# A nanobody against a clostridial DUF3846 protein

A strand phenylalanine marks this site on the DUF3846 domain-containing protein from Clostridia, offering a binder both its aromatic ring and its exposed backbone. Every structure and outcome described here was computed; none was measured.

Target sequence: MNTYEVTITETLERKIEVEAESVEEAQRRVKEGWENSDYILLPDDFSDVNFSTKEIGNQKIKVVLLEPGKIARTAEIGTSLKDLQEIVDGYIETAHFFDEPVCLVCNEEGKVRELPINRGIYDKNKKLIDVIVGTAFICDCSGEEFGSLSDEQIKKYTKELMYPEKFYFNGNEIVGKKFNPNNREHER

Starting nanobody (VHH): QVQLVESGGGLVQAGGSLRLSCAASGRTSSIIAMGWFRQAPGKEREFVAAIIYLLDSSYYADSVKGRFTISRDNAKNTVYLQMNSLKPEDTAVYYCAAATEFYGTASDEDSYNYWGQGTQVTVSS

Co-folded model of the target and the binder:
């Protein structure tokens, strides 16, 4: 059982005869009359009806999409459970690592399923605390459902998370190093 | 900066077991992942097993799950591949690999930047 939105568009037409010095003046006079409610089209003016249908129940939200090995991008995604699970390729997991009600959503079983390394998760002190694997996205989570990021948030998180990361030992701990996947040095 | 030497290969009958070792030397403290790949004659090199320290996880190719076990001895900078229930199709040169930078997946050859010379494993029927 699916939900659909059906838009019913009725066309009402009435022909008005006016005397004027030009085509433009005639149209202007009728338009002004219509704006002033001198002409109110009624059901008897019906000329045609059109039906357009779309499936609903999949409201789209604007997010920052993080794909392994790719630069971050803005995307509009559906919010049904099926839509979200298709994006992360499995069951979803939500993480709250930001100073505002913004969530990172990723695959709950990504490490067990060997999904590819994406980016690191850092605490308030910029210390690496975990690693995201597989495709993930950033969205608003201030309400009961996932929502769209504002344009300001899109800019912020796209910039902060723009590049995928490589991980290495710097002598003391494992750290992430951002890399541009379009750089020729990376391809070697 | 990192050198890898495999050992433990040889001839074994089907159903038997072997244990491969990969000893790392040089700047071993920079190693963040180690794995095993194998190549049979006329075939492309394929993933066998890996330990990814970053993820604290071990991964296995489907063809060896349940039969092979990868393990590490941190004190000796050595990684082992215990191969049980060997089959003739396991016959190959086995290569040890290490990564000092890691992204992607454990099964991708391009994730590893150091390689050993290989050790022959032959499983007779």
């Amino acid at each position: 059982m699916n939900t659909y939105e059906v838009t019913i568009t009725e066309t009402l037409e009435r022909k008005i005869e006016v005397e004027a010095e030009s085509v433009e003046e005639a149209q202007r006079r009728v338009k002004e009359g219509w704006e002033n409610s001198d002409y109110i089209l009624l059901p008897d003016d019906f000329s045609d009806v059109n039906f357009s249908t779309k499936e609903i129940g999949n409201q789209k939200i604007k997010v920052v999409l993080l794909e392994p090995g790719k630069i971050a991008r803005t995307a509009e995604i559906g919010t049904s459970l099926k839509d979200l699970q298709e994006i992360v390729d499995g069951y979803i997991e939500t993480a709250h690592f930001f100073d505002e009600p913004v969530c990172l959503v990723c695959n709950e079983e990504g490490k067990v399923r060997e999904l590819p390394i994406n980016r690191g998760i850092y605490d308030k002190n910029k210390k690496l605390i975990d690693v995201i694997v597989g495709t993930a996205f950033i969205c608003d989570c201030s309400g009961e459902e996932f929502g769209s990021l504002s344009d300001e948030q899109i800019k912020k998180y796209t910039k902060e998370l723009m590049y995928p990361e490589k991980f290495y030992f710097n002598g003391n701990e494992i750290v992430g190093k951002k890399f541009n996947p379009n750089n020729r040095e990376h391809e070697r | 900066q990192v050198q890898l030497v495999e050992s433990g290969g040889g001839l074994v009958q089907a159903g038997g077991s072997l244990r491969l070792s990969c000893a790392a030397s040089g700047r071993t403290s920079s190693i963040i992942a180690m794995g095993w790949f194998r190549q049979a004659p006329g075939k492309e090199r394929e993933f066998v097993a890996a330990i990814i320290y970053l993820l604290d996880s071990s991964y296995y190719a489907d063809s060896v799950k349940g039969r092979f076990t990868i393990s590490r001895d941190n004190a000796k900078n050595t990684v082992y591949l215990q191969m049980n229930s060997l089959k003739p199709e396991d016959t190959a040169v086995y290569y040890c690999a290490a990564a000092t930078e890691f992204y992607g997946t454990a099964s991708d050859e391009d994730s590893y930047n150091y390689w050993g010379q290989g050790t022959q494993v032959t499983v007779s029927s």

Residues are numbered sequentially along each chain, not by an antibody scheme. At the start, the binder's CDR1 and CDR2 covered the ring of that phenylalanine, target F167, and its hydrophobic neighbors, while CDR3 hydrogen-bonded to target F167, I117 and E114. Each step made substitutions in the incumbent, the best binder so far, and was compared with it.

## Around the F167 strand

The first step, I32→F with E101→R, ranked far lower and gave no reliable pose. Binder I32 had rested against target F167, Y168 and I174, where a ring may have been too bulky. Binder E101 had grazed target K166 and K177, which could repel an arginine. Neither substitution was carried forward.

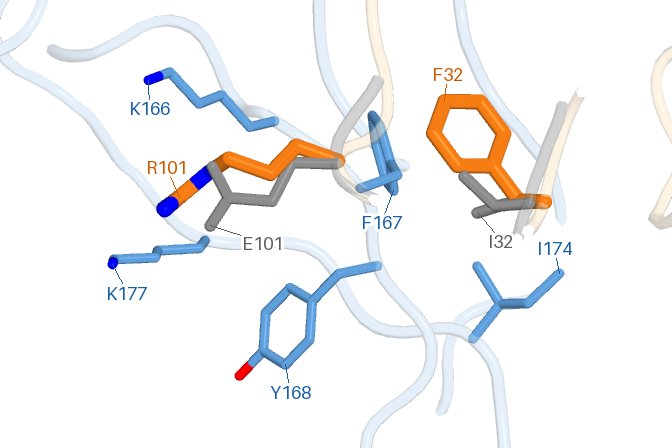
I32→F and E101→R overlaid on the incumbent's pose near target K166, F167, Y168, I174 and K177, with old side chains gray, new ones orange and target residues blue. Only one of the repeated predictions is pictured each time, with dashes for its possible hydrogen bonds; only those that persist from model to model count as bonds in the text.

F102→K with S107→K was predicted to diminish binding sharply, and no placement could be trusted. Binder F102 had leaned on target I117 and paired its backbone with F167, while binder S107 had hydrogen-bonded to target E114. Lysine plausibly suited neither the nonpolar contact nor the short hydrogen bond.

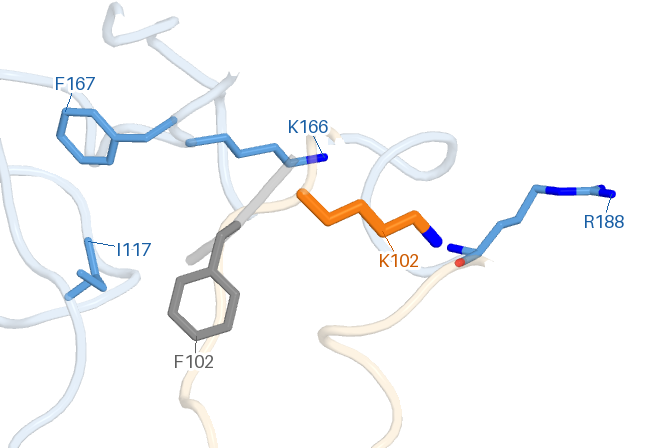
F102→K overlaid on the incumbent's pose, beside target I117, K166, F167 and R188.

S30→Q with F102→Y left the ranking about level, so the incumbent stayed. Like the serine, binder Q30 only brushed target F169. The tyrosine preserved the contact with target I117 and the backbone bond to F167, its hydroxyl apparently adding little.

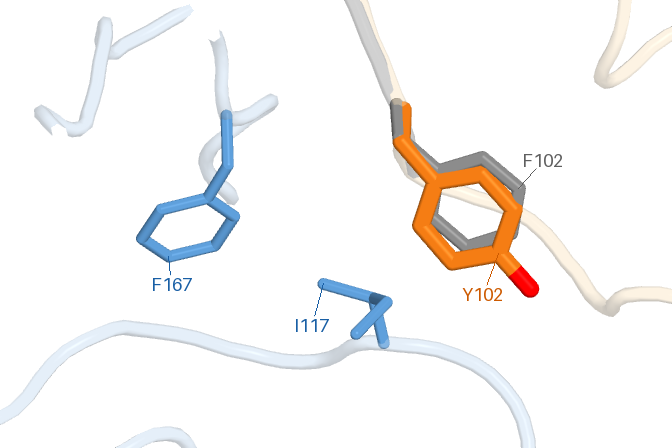
F102→Y beside target I117 and F167.

## The hydrophobic patch and its rim

S29→F with L54→V was expected to enhance affinity, and became the incumbent. Binder F29 settled against target F169, which the serine had hardly reached. The shorter V54 gave up target V131 but still met F167 and I174. The added aromatic contact may have helped, though neither substitution was tested alone.

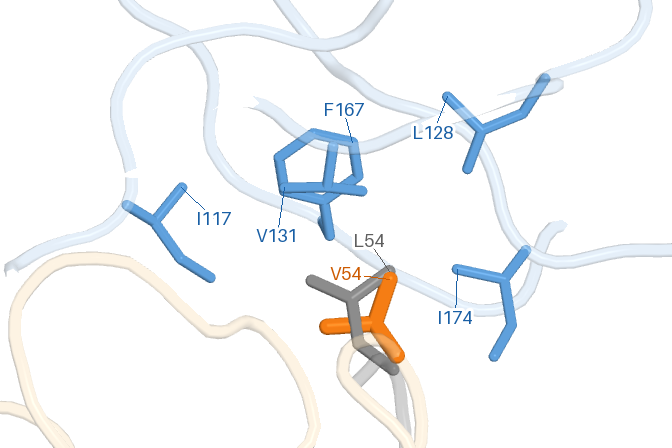
L54→V among target I117, L128, V131, F167 and I174.

With I32→L and D110→G, the modelled interaction got weaker, and the pair was dropped. The leucine kept target F167 and I174 and added Y168, but the glycine lost the aspartate's contact and backbone hydrogen bond with target R188. Binder L55 also parted from target K111, and binder E101 lost the salt bridge it now had with target K177. These losses may have outweighed the gain.

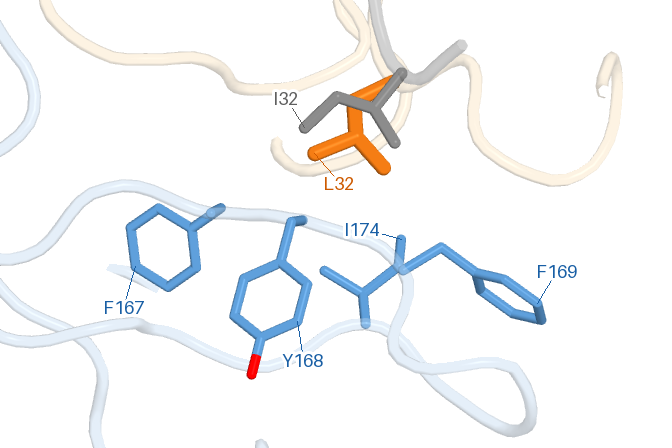
I32→L next to target F167, Y168, F169 and I174.

L55→Y with E101→R was strongly disfavored by the calculation, which found no dependable pose. Binder L55 had nestled among target K111, I117 and V131, perhaps too snugly for a tyrosine. The arginine, as in the first step, put a positive charge where an acid had faced target K177.

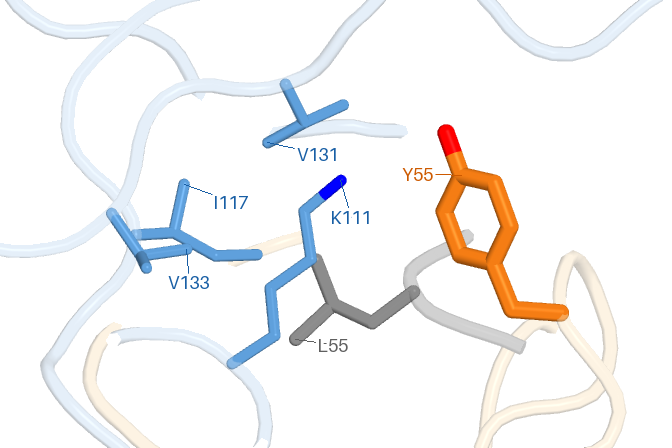
L55→Y overlaid on the incumbent's pose, amid target K111, I117, V131 and V133.

Y53→I with S111→G made little difference to predicted binding and was not adopted. Binder I53 made fuller contact with target I174, while binder G111 lost a glancing touch on target R188 and binder L55 left target K111. Small gains and losses may have cancelled.

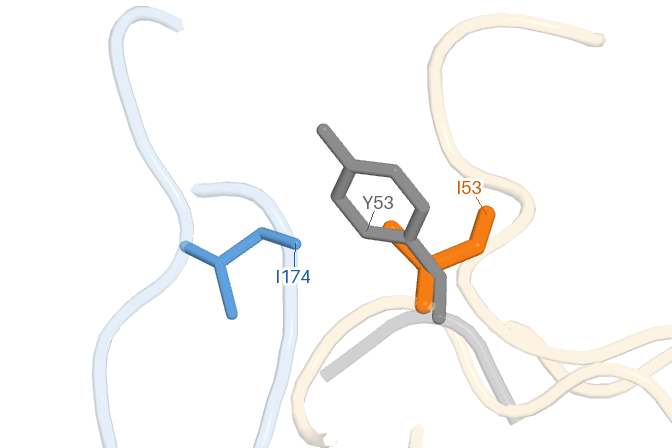
Y53→I beside target I174.

E101→A with Y103→W was expected to reduce affinity greatly. The tryptophan lay against target K166 and F179 as the tyrosine had. The alanine touched target Y168 but could not form the K177 salt bridge, and binder L55 again lost target K111. The missing charge pair was a plausible cause, although the larger ring could also have contributed.

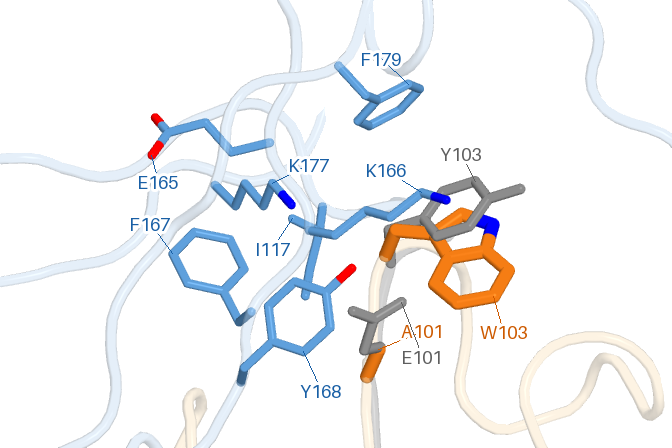
Y103→W and E101→A with target I117, E165, K166, F167, Y168, K177 and F179.

L55→I with T105→G ranked far below the incumbent, with no credible pose. Isoleucine branches closer to the backbone than leucine and may have fitted poorly among target K111, I117 and V131. Glycine removed the side chain that had rested on target E114 and P116, and may have loosened CDR3.

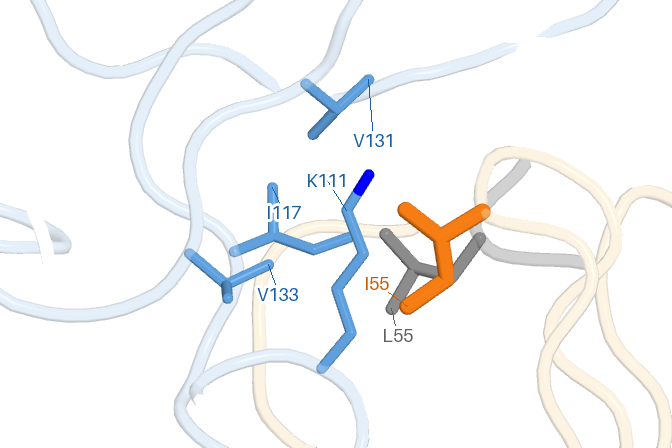
L55→I near target K111, I117, V131 and V133.

## The K111 helix and E114 loop

M34→S with S57→L was predicted to boost binding, and both were carried forward. Binder position 34 made no lasting target contact before or after. The new L57 reached target K111, whose long hydrocarbon stem can accommodate a leucine. That contact was the visible gain, though an indirect effect of S34 remained possible.

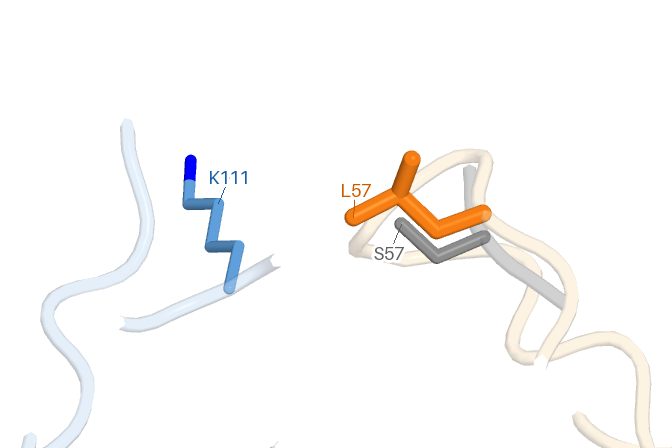
S57→L beside target K111.

The modelled interaction became much weaker with G104→N and S107→R, leaving the incumbent in place. Binder R107 formed a salt bridge with target E114, replacing the serine's hydrogen bonding. But N104 lost the glycine's backbone bond to target I117, binder T105 and A106 let go of target E114, and the salt bridge to target K177 broke. A new charge pair apparently could not compensate for a disturbed CDR3.

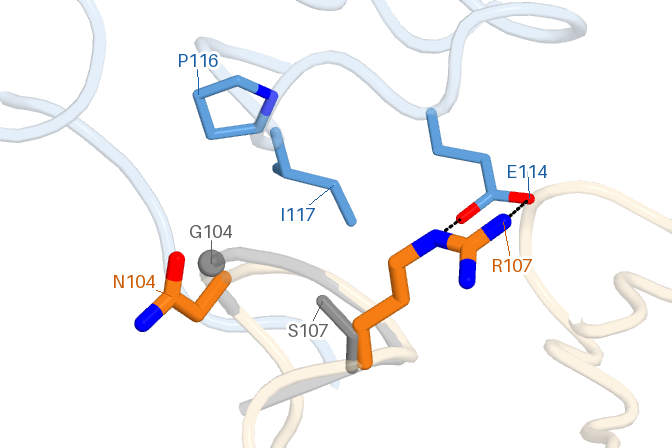
S107→R and G104→N alongside target E114, P116 and I117.

I52→N, made alone, ranked higher and gave the next incumbent. The isoleucine had no regular target contact, and the asparagine merely skimmed target I117. However, binder V54 gained target I117 and binder L55 gained target V133, while binder Y59 stopped packing against target K111. The benefit probably came indirectly, from CDR2 settling differently.

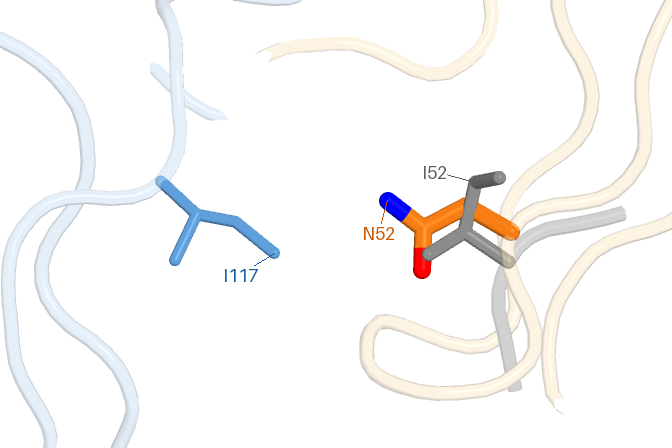
I52→N near target I117.

## Between I117 and the aromatic strand

The calculation favored I32→A with F102→I, and this pair was kept. Binder I102 retained the contact with target I117 and the backbone bond to F167. Binder A32 withdrew from target I174 and only grazed F167, Y168 and F169. Binder Y53 took over from F29 against target F169, and binder V54 left target I117. The contacts did not clearly explain the gain, though smaller side chains may have eased crowding.

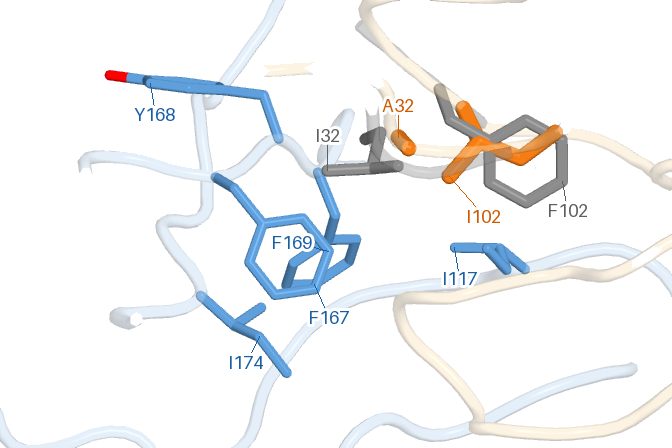
F102→I and I32→A with target I117, F167, Y168, F169 and I174.

L55→F with Y59→R was predicted to diminish binding severely, leaving the pose uncertain. Binder L55 had fitted against target K111, V131 and V133. Binder Y59 had hydrogen-bonded to the backbone of target K111 and lain against E114. Every replacement of L55 fared badly, suggesting a shape-selective spot, but each came with a second substitution.

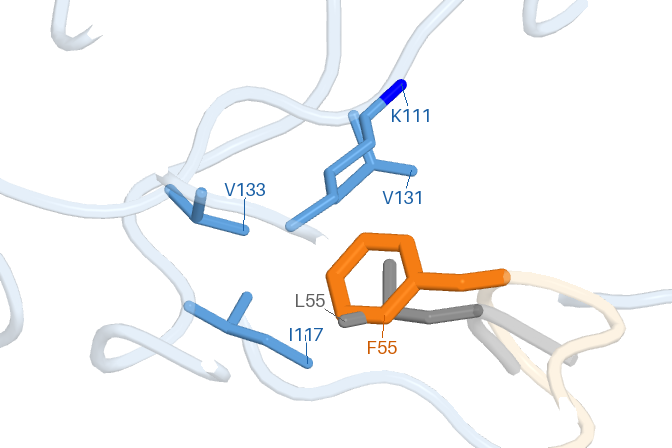
L55→F near target K111, I117, V131 and V133.

I102→V with Y103→K ranked much lower and was discarded. The pose shifted: binder V102 still touched target I117 but lost the backbone bond to F167, and binder K103 abandoned target K166 and F179, possibly repelled by the former. CDR3 also lost its backbone bond to target I117, its contact with P116 and the K177 salt bridge. New contacts elsewhere, including binder N74 with target F169, evidently did not make up for this.

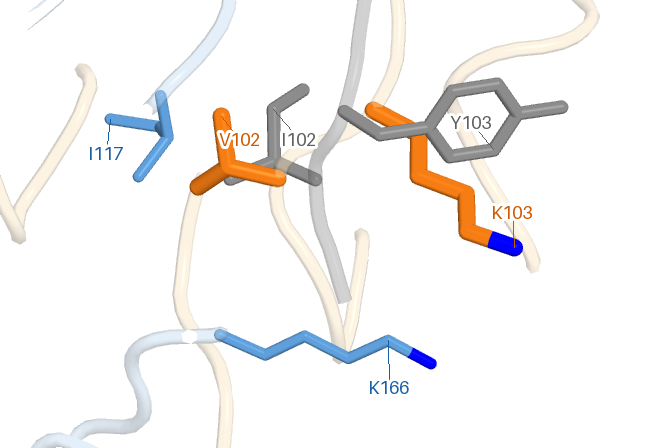
Y103→K and I102→V near target I117 and K166, with the old binder overlaid on the new pose.

## The whole interface

The best design overall carried S29→F, I32→A, M34→S, I52→N, L54→V, S57→L and F102→I. It ranked far higher than the start, with a confidently predicted interface.

Final nanobody: QVQLVESGGGLVQAGGSLRLSCAASGRTFSIAASGWFRQAPGKEREFVAAINYVLDLSYYADSVKGRFTISRDNAKNTVYLQMNSLKPEDTAVYYCAAATEIYGTASDEDSYNYWGQGTQVTVSS

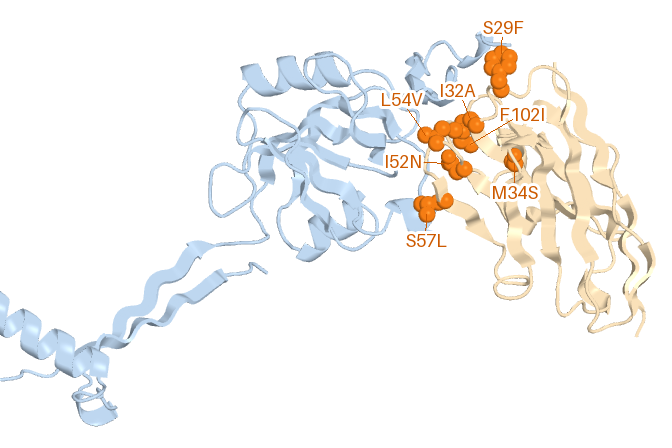
The final complex, with the target pale blue, the binder pale orange and side chains that differ from the start as orange spheres.

Because most substitutions came in pairs, preferences at single positions are inferences. In CDR2, the predictions favor a nonpolar face: valine at 54 against target F167 and I174, leucine at 55 against K111, V131 and V133, and leucine at 57 along K111. Binder tyrosines 53 and 59 flank it, meeting target F169 and the K111–E114 stretch, with asparagine at 52 and a small residue at 32 nearby.

In CDR3, they favor backbone bonds from binder 102 to target F167 and from glycine 104 to target I117, with isoleucine or an aromatic at 102. Binder E101 pairs with target K177, Y103 lies on K166 and F179, and the compact T105, A106 and S107 hold target E114.

The predictions argue against removing the acid at binder 101, placing positive charges at 101–103 or 107, giving up glycine 104, reshaping leucine 55 or putting a bulky ring at 32.